Side-chain swaps in a minibinder against a ChbG/HpnK family deacetylase

The starting design is a 66-residue minibinder that rests its second and third helices against a ChbG/HpnK family deacetylase from Burkholderiaceae. All structures and effects on binding are computed rather than measured, with variants compared by a model's score for the interface.

Target sequence: MKGVIINADDFGYDDDTFQATVACFDAGLLTSATILAGSPATAHACQYARDNHSRFSFGLHFNIVEGRRPHGASSTLCRKDGSLFPPKIQRARAMAGLIDAADIRREFRLQLDELRDHGVNVSHVDGHGHLHKYPAVMRVLRDEMLRAGIERVRPPQNCYFLKNHMRGAMNVMLLRHFNGLRSPDFYVGADTRQQGWALRLPAMLPEGVTEMSVHPGFAEPWRREEGEPLMHPTPLATAFRQAGVVLMRYHDI

Starting design: MESKDSHYDGGDSFDEDVAEVTEILRAVAEKLSDDELRALLYWFFAADTDPYDVADAERVFRELRK

Predicted starting complex, target first:
């Protein structure tokens, strides 16, 4: 069986991304979204999730790479001014052992509590800037997710059906940090620089469940490019049907 | 929010990120062979799937081996 979960990242980032994500849900191919806590439209995204939990899956888009934290001056996740290290630097810090596990735990609990306090039934977790794939981060997330009763997480690697054999081996070694959690078998991002990026995917999907992430928005060109196949869904929906690919929600795994 | 816009086309913040990443990874890199370090950086940057990530990974590699 071939299944696809389409997840919108950054849900709640601002009003523009909120409106675009809702439009993608309405168009019929989007089935899941992960919500950024502490963002201008977080409350709207959480209300949408409360109103639609029977139709779609909603999760936490765990953020340790963007914005400022009030307690940040004492956190290993932050520069001295309280700003979180940006993605490339935070990834390097995770690899170099420079992030205190307690700081990751504190952030996870704060962000999860915010969503749950807004009534969100959190079905899954992924990482803003893909920070969840790094062992120093995932070890903490795994334990905290299990404590909180959240069993689903984005896989640690991009699934590229075009010549990615070396990365497959590394991901097998890293999957032990995901023990006790459920994931799609594969993950693919929106590579909008390839002509026909979305329409090519259904025929290339392997057996099993693949997650495809998108970042909808109307204001920024790159967000429009990622949302386009969902906003005008007939070609992509036809391609999924022709490839025998079933749409799934994150909660279905 | 992930910034996927024009900062991949160069600019001062990209060069600053390379320098800071290089400093952070220097001690880790000293323990690795060239092949091991490239494999790590390519995974770290996801460099086999995005030409800009390949350029980042190779730039950091060159800085670590100077």
């Amino acid at each position: 069986m071939k299944g696809v979960i389409i997840n919108a990242d950054d849900f709640g980032y601002d009003d523009d991304t909120f409106q675009a994500t809702v439009a993608c849900f309405d168009a019929g191919l989007l089935t899941s979204a992960t919500i950024l806590a502490g963002s201008p439209a977080t409350a709207h995204a959480c209300q949408y999730a409360r109103d639609n939990h029977s139709r779609f899956s909603f999760g936490l888009h765990f953020n340790i790479v963007e914005g400022r934290r009030p307690h940040g001056a004492s956190s290993t996740l932050c520069r001295k001014d309280g700003s979180l290290f940006p993605p490339k630097i935070q990834r390097a810090r995770a690899m170099a052992g420079l992030i205190d596990a307690a700081d990751i735990r504190r952030e996870f609990r704060l962000q999860l509590d915010e969503l749950r306090d807004h009534g969100v039934n959190v079905s899954h977790v992924d990482g803003h800037g893909h920070l969840h794939k790094y062992p120093a981060v995932m070890r903490v997330l795994r334990d905290e997710m299990l404590r909180a009763g959240i069993e689903r997480v984005r896989p640690p690697q991009n699934c590229y059906f075009l010549k990615n054999h070396m990365r497959g081996a590394m991901n097998v070694m890293l999957l032990r940090h995901f023990n006790g959690l459920r994931s799609p078998d594969f993950y693919v991002g929106a590579d909008t620089r390839q002509q026909g990026w979305a329409l090519r995917l259904p025929a290339m999907l392997p057996e099993g469940v693949t997650e495809m992430s998108v970042h909808p928005g109307f204001a920024e060109p790159w967000r429009r490019e990622e949302g386009e196949p969902l906003m005008h869904p007939t070609p992509l929906a036809t391609a999924f049907r022709q490839a025998g690919v079933v749409l799934m929600r994150y909660h279905d795994i | 929010m992930e910034s996927k816009d024009s900062h991949y086309d160069g600019g001062d913040s990209f060069d600053e990120d390379v320098a800071e990443v290089t400093e952070i990874l220097r001690a880790v890199a000293e323990k690795l062979s060239d092949d091991e370090l490239r494999a790590l950086l390519y995974w770290f940057f996801a460099a086999d799937t995005d030409p800009y990530d390949v350029a980042d990974a190779e730039r950091v590699f060159r800085e670590l081996r100077k």

On binder helix 2, V21, I24, L25 and V28 lie along the target helix spanning K88 to A96, while E20 pairs with target R79. From helix 3, F44 sits between that target helix and target Y134, flanked by W43 and F45. The binder's loop residues D48 and D50 form salt bridges with target R167 and R193, respectively. This design is the initial baseline, and each candidate is built on the baseline of the moment and compared with it.

L25V, in helix 2, is disfavored by the calculation. Leucine rests against target A92 and M95, which the shorter, β-branched valine may struggle to reach. The candidate cannot be placed reliably on the target, so this explanation is tentative.

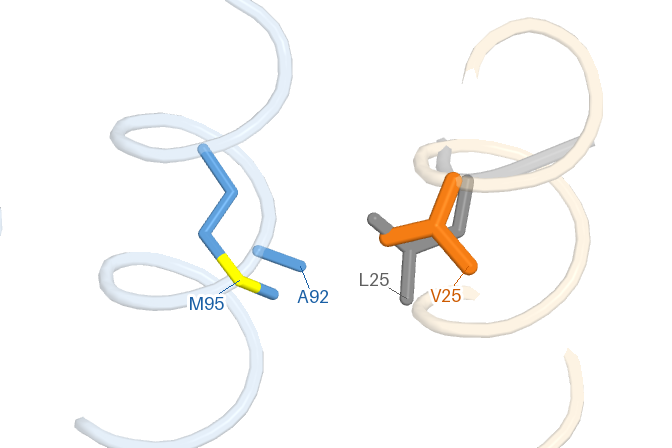
L25V beside target A92 and M95, with the old side chain gray, the new one orange and target residues blue. In every panel, a dashed line is a polar contact in that particular model; the text goes by what most predictions agree on, which may be fewer bonds.

F44M, in helix 3, is far superior by the score and becomes the baseline. The binder shifts, and methionine keeps the contacts with target R91, A92, M95 and Y134, leaves K88 and adds a backbone hydrogen bond to R91. A flexible, unbranched chain probably fits this site better than a rigid ring.

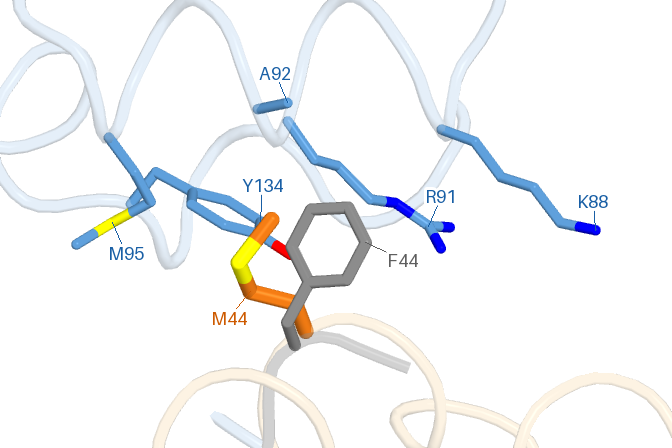
F44M among target K88, R91, A92, M95 and Y134.

The calculation strongly disfavors M44E+D50E. In a shifted pose, E44 forms a salt bridge with target R91 but no longer packs against A92 or Y134, while loop position 50 stays at the margin of the interface. Placing a carboxylate in a partly nonpolar site may cost more than the ion pair returns, although the two swaps are not separated.

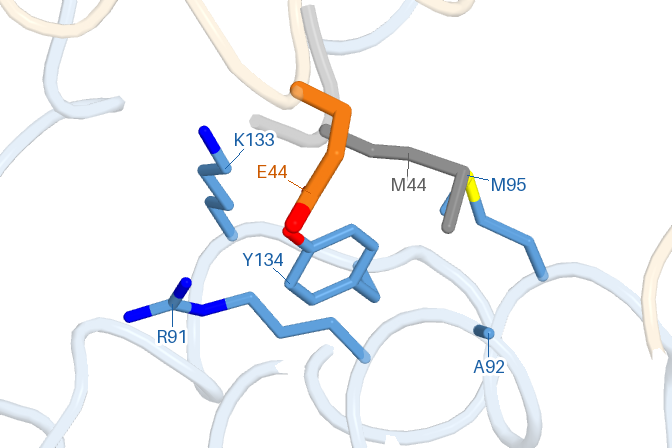
M44E with target R91, A92, M95, K133 and Y134.

D17V+T49G is favored by the calculation, and both swaps are carried forward. On helix 2, valine contacts target K88 as well as I89, offering a nonpolar surface where aspartate offered charge. In the loop, glycine gives up a backbone hydrogen bond to target R193. The binder also moves, bringing its D5 to target R91 and its Y8 to target D10 and H128, so the gain has no single evident source.

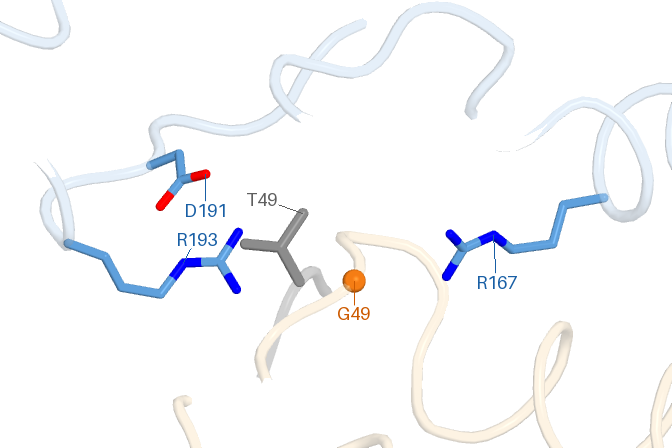
T49G near target R167, D191 and R193.

M44W proves far inferior by the score. Tryptophan retains target M95 and Y134 but loses R91 and A92, and binder Y52 replaces D50 against target R193. Together with the phenylalanine result, this suggests that position 44 accommodates bulky rings poorly.

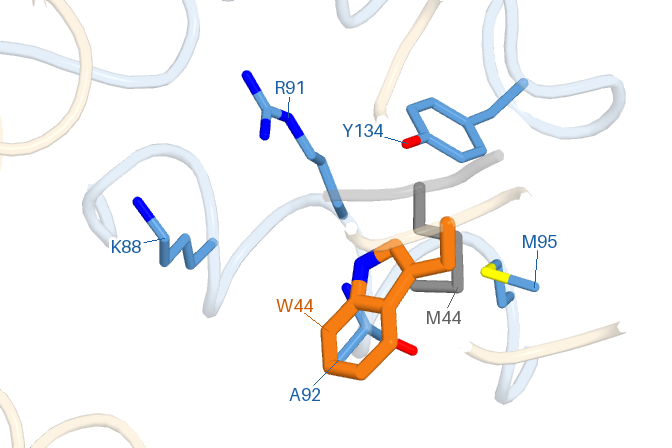
M44W among target K88, R91, A92, M95 and Y134.

V28L+F45I leaves the score about level, and the baseline stands. The longer leucine on helix 2 meets target M95 instead of A96. Isoleucine on helix 3 keeps target K88 but loses R91, while binder A39 gains target M166. Both positions appear to accept another hydrophobic residue, unless opposing effects cancel.

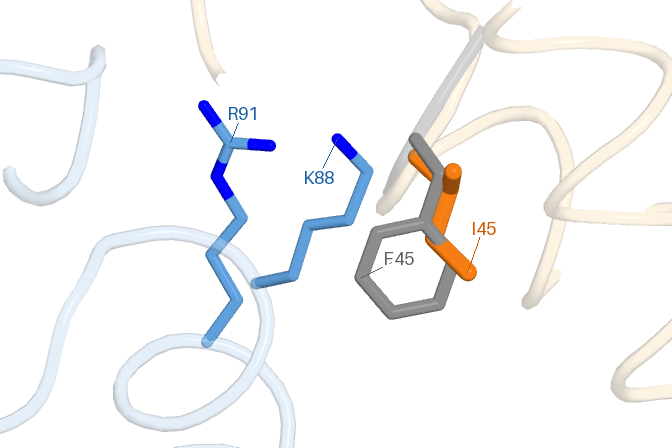
F45I beside target K88 and R91.

With V21G, the design is inferior by the score. Valine on helix 2 nestles among target K88, I89 and A92, which glycine only grazes, and binder M44 loses its contact with target A92 and its backbone hydrogen bond to R91. The valine probably supports neighboring contacts as well as its own, and glycine may also loosen the helix.

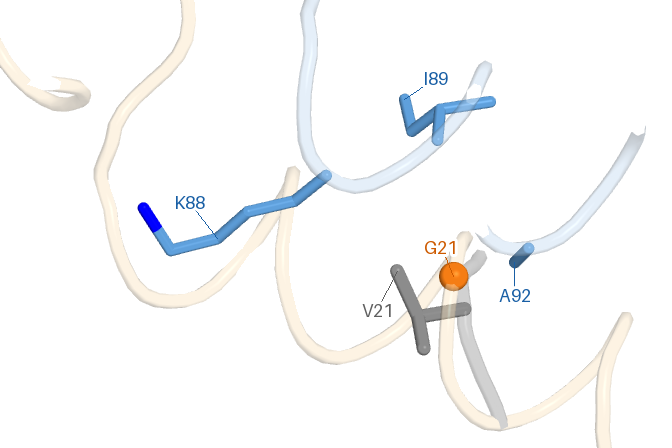
V21G facing target K88, I89 and A92.

F45Y is neither favored nor disfavored and is not retained. Tyrosine preserves the packing against target K88 and R91 and adds a hydrogen bond to the K88 backbone. Losses on binder helix 1, including the salt bridge from D5 to target R91, may offset that bond.

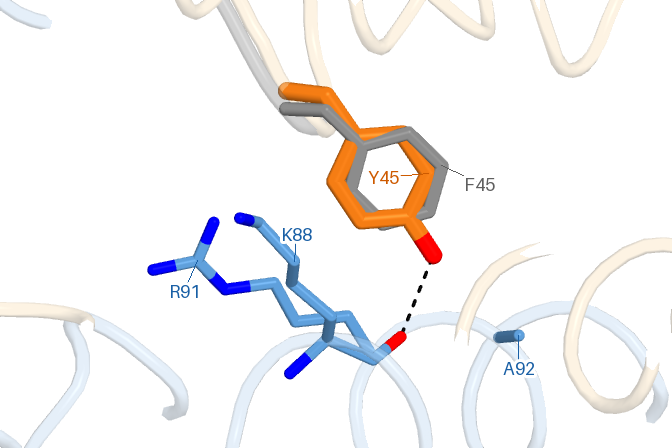
F45Y beside target K88, R91 and A92.

M44R+D56Y scores about the same as the baseline, which is kept. In an altered pose, arginine holds target M95 and Y134 and bonds to the K133 backbone, but leaves R91 and A92. On helix 4, tyrosine replaces a salt bridge to target K88 with packing. The long, flexible arginine may partly imitate methionine, though a benefit from one swap could conceal a cost from the other.

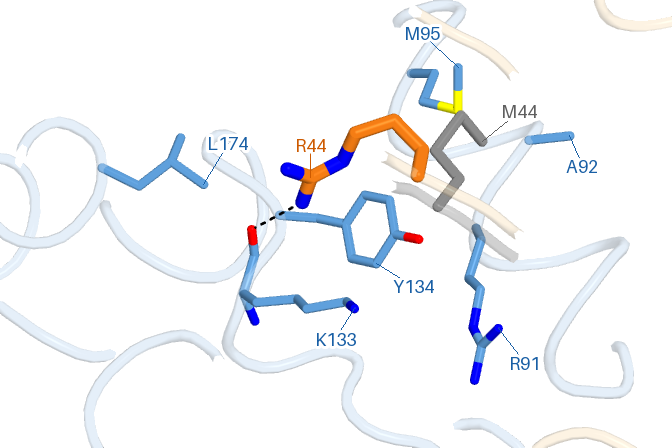
M44R with target R91, A92, M95, K133, Y134 and L174.

The calculation favors D5Q+D56F, making this candidate the baseline. On helix 1, D5 had touched target P87 and paired with K88 and R91, whereas glutamine finds no lasting partner. F56 trades its salt bridge for packing against target K88, and binder D9 now pairs with that lysine. Covering the lysine's hydrocarbon stem while satisfying its charge may be useful, but neither swap can be credited alone.

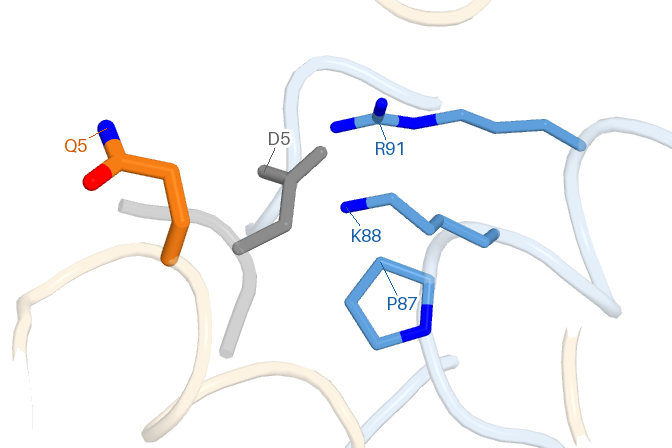
D5Q near target P87, K88 and R91.

D50M makes no appreciable difference to the score and is set aside. Methionine lies against target R193, which aspartate only skims, but binder D48 and G49 lose their backbone hydrogen bonds to that arginine. The loop seems to exchange one kind of contact for another of similar value.

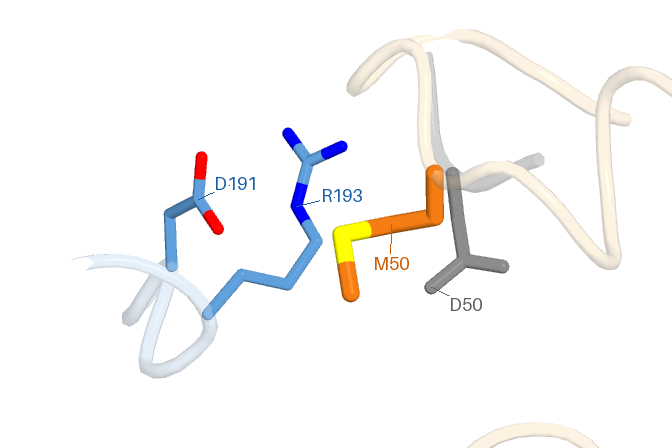
D50M beside target D191 and R193.

For I24V, the score is essentially unchanged, and isoleucine stays. The smaller side chain still reaches target A92 and R93 from helix 2, although binder V17 loses target I89. The extra carbon of isoleucine appears dispensable.

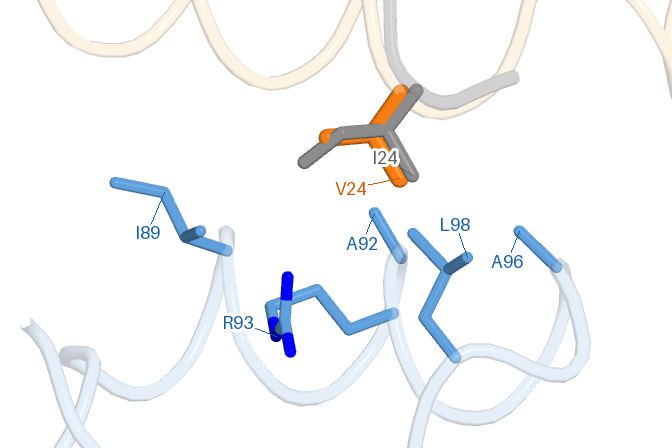
I24V with target I89, A92, R93, A96 and L98.

L25Y+D48Y is heavily disfavored by the calculation. Y25 keeps target A92, reaches A96 and hydrogen-bonds to both backbones, while Y48 retains the loop's bond to target R193 and adds contact with D191. Elsewhere, binder D9 and V21 lose target K88, and binder I24 loses target R93. The added bulk may disturb the seating of helix 2, though either tyrosine could be responsible.

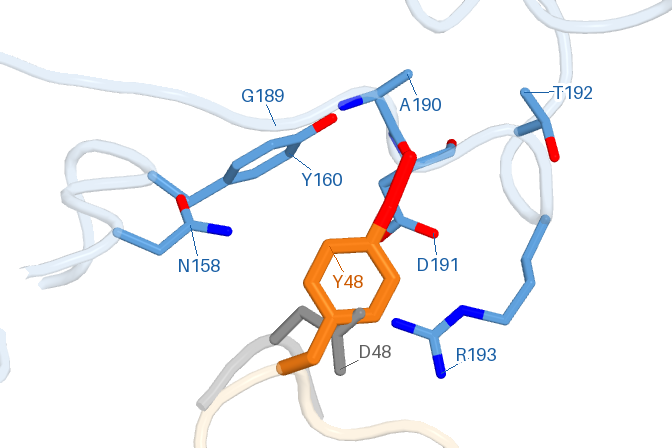
D48Y near target N158, Y160, D191, T192 and R193.

K4R, in helix 1, is on a par with the baseline and is not adopted. Arginine stays against target W222, and a hydrogen bond to target T192 replaces lysine's salt bridge with E226, apparently an even exchange.

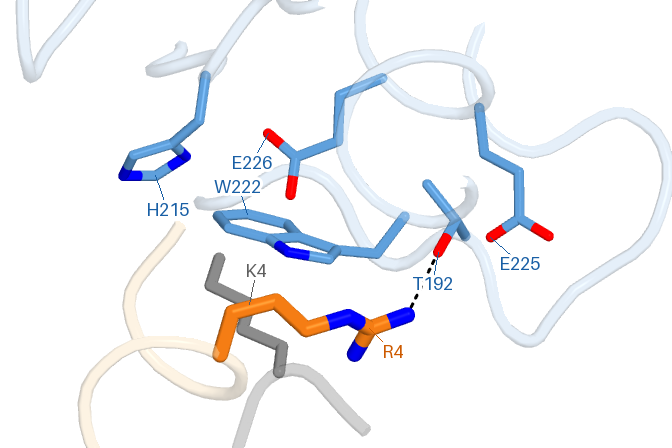
K4R with target T192, H215, W222, E225 and E226.

The calculation is similarly indifferent to K4Q, so lysine remains. Glutamine keeps the contact with target W222 as the binder shifts, but the salt bridge to target E226 disappears, as does that between binder D9 and target K88. A positive charge at position 4 therefore seems unnecessary.

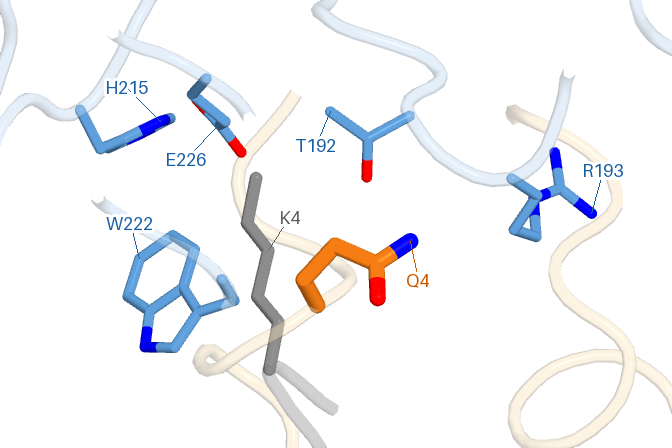
K4Q with target T192, R193, H215, W222 and E226.

D9N+E20S yields a comparable score and does not replace the baseline. Asparagine gives up the salt bridge to target K88 and only brushes P86. Serine gives up the one to target R79 while still touching I89. These ion pairs may contribute little, as is common where water competes for the charges.

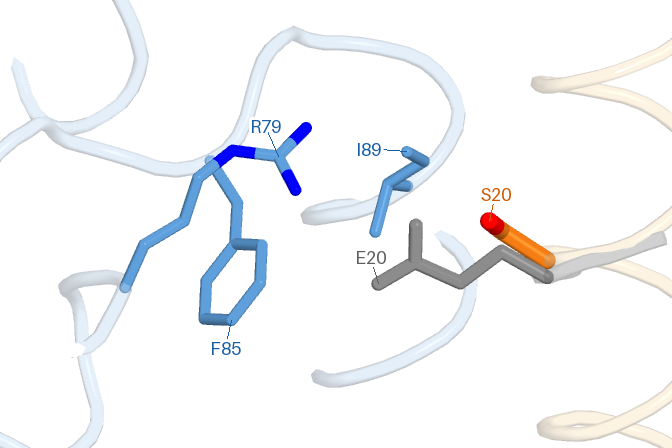
E20S near target R79, F85 and I89.

W43N, in helix 3, roughly ties with the baseline, and tryptophan is retained. The indole spreads over target K133, Y134, N158, M170 and L174, with hydrogen bonds to N158 and N171. Asparagine packs only against target M170, keeping the backbone bond to K133 and adding a side-chain bond to it. The contacts do not explain why so much lost packing costs so little.

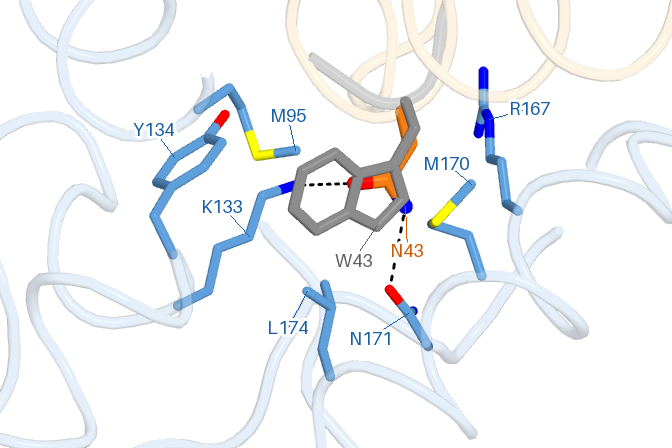
W43N among target K133, Y134, M170, N171 and L174.

By the score, L25P is far inferior. Proline loses leucine's contact with target A92, and the neighboring binder residues V21 and V28 lose target A92 and A96, respectively. Lacking a backbone amide hydrogen, proline probably distorts helix 2 along the face that meets the target.

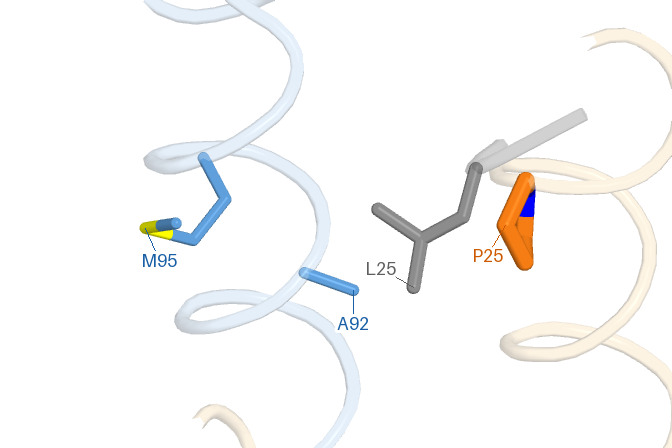
L25P beside target A92 and M95.

The best design of the series carries D5Q+D17V+F44M+T49G+D56F. It is far superior to the start by the score, and its interface is predicted with confidence.

Final design: MESKQSHYDGGDSFDEVVAEVTEILRAVAEKLSDDELRALLYWMFAADGDPYDVAFAERVFRELRK

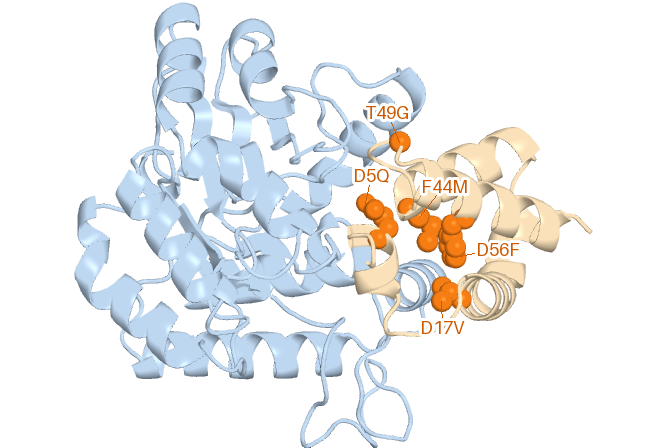
The final complex, with the target pale blue, the binder pale orange and the side chains that differ from the start as orange spheres.

Against this target, the predictions favor an intact binder helix 2 that presents aliphatic side chains at positions 17, 21, 24, 25 and 28 to the target helix from K88 to A96. Valine at 21 and leucine at 25 outrank every replacement tried, while 24 and 28 appear to allow conservative changes. The clearest single gain in predicted binding comes from methionine at 44, set among target R91, A92, M95 and Y134. The favored design also surrounds target K88 with nonpolar V17, F45 and F56 and acidic D9 and D53, although V17 and F56 are supported only as members of paired swaps.

Binder positions 4, 9, 20, 43, 45 and 50 tolerate the alternatives tested, so a visible contact need not be an important one. The predictions argue against aromatic rings at 44, glycine at 21, and valine or proline at 25. Less certainly, because each is seen only alongside another swap, they also argue against glutamate at 44 and tyrosine at 25 or 48.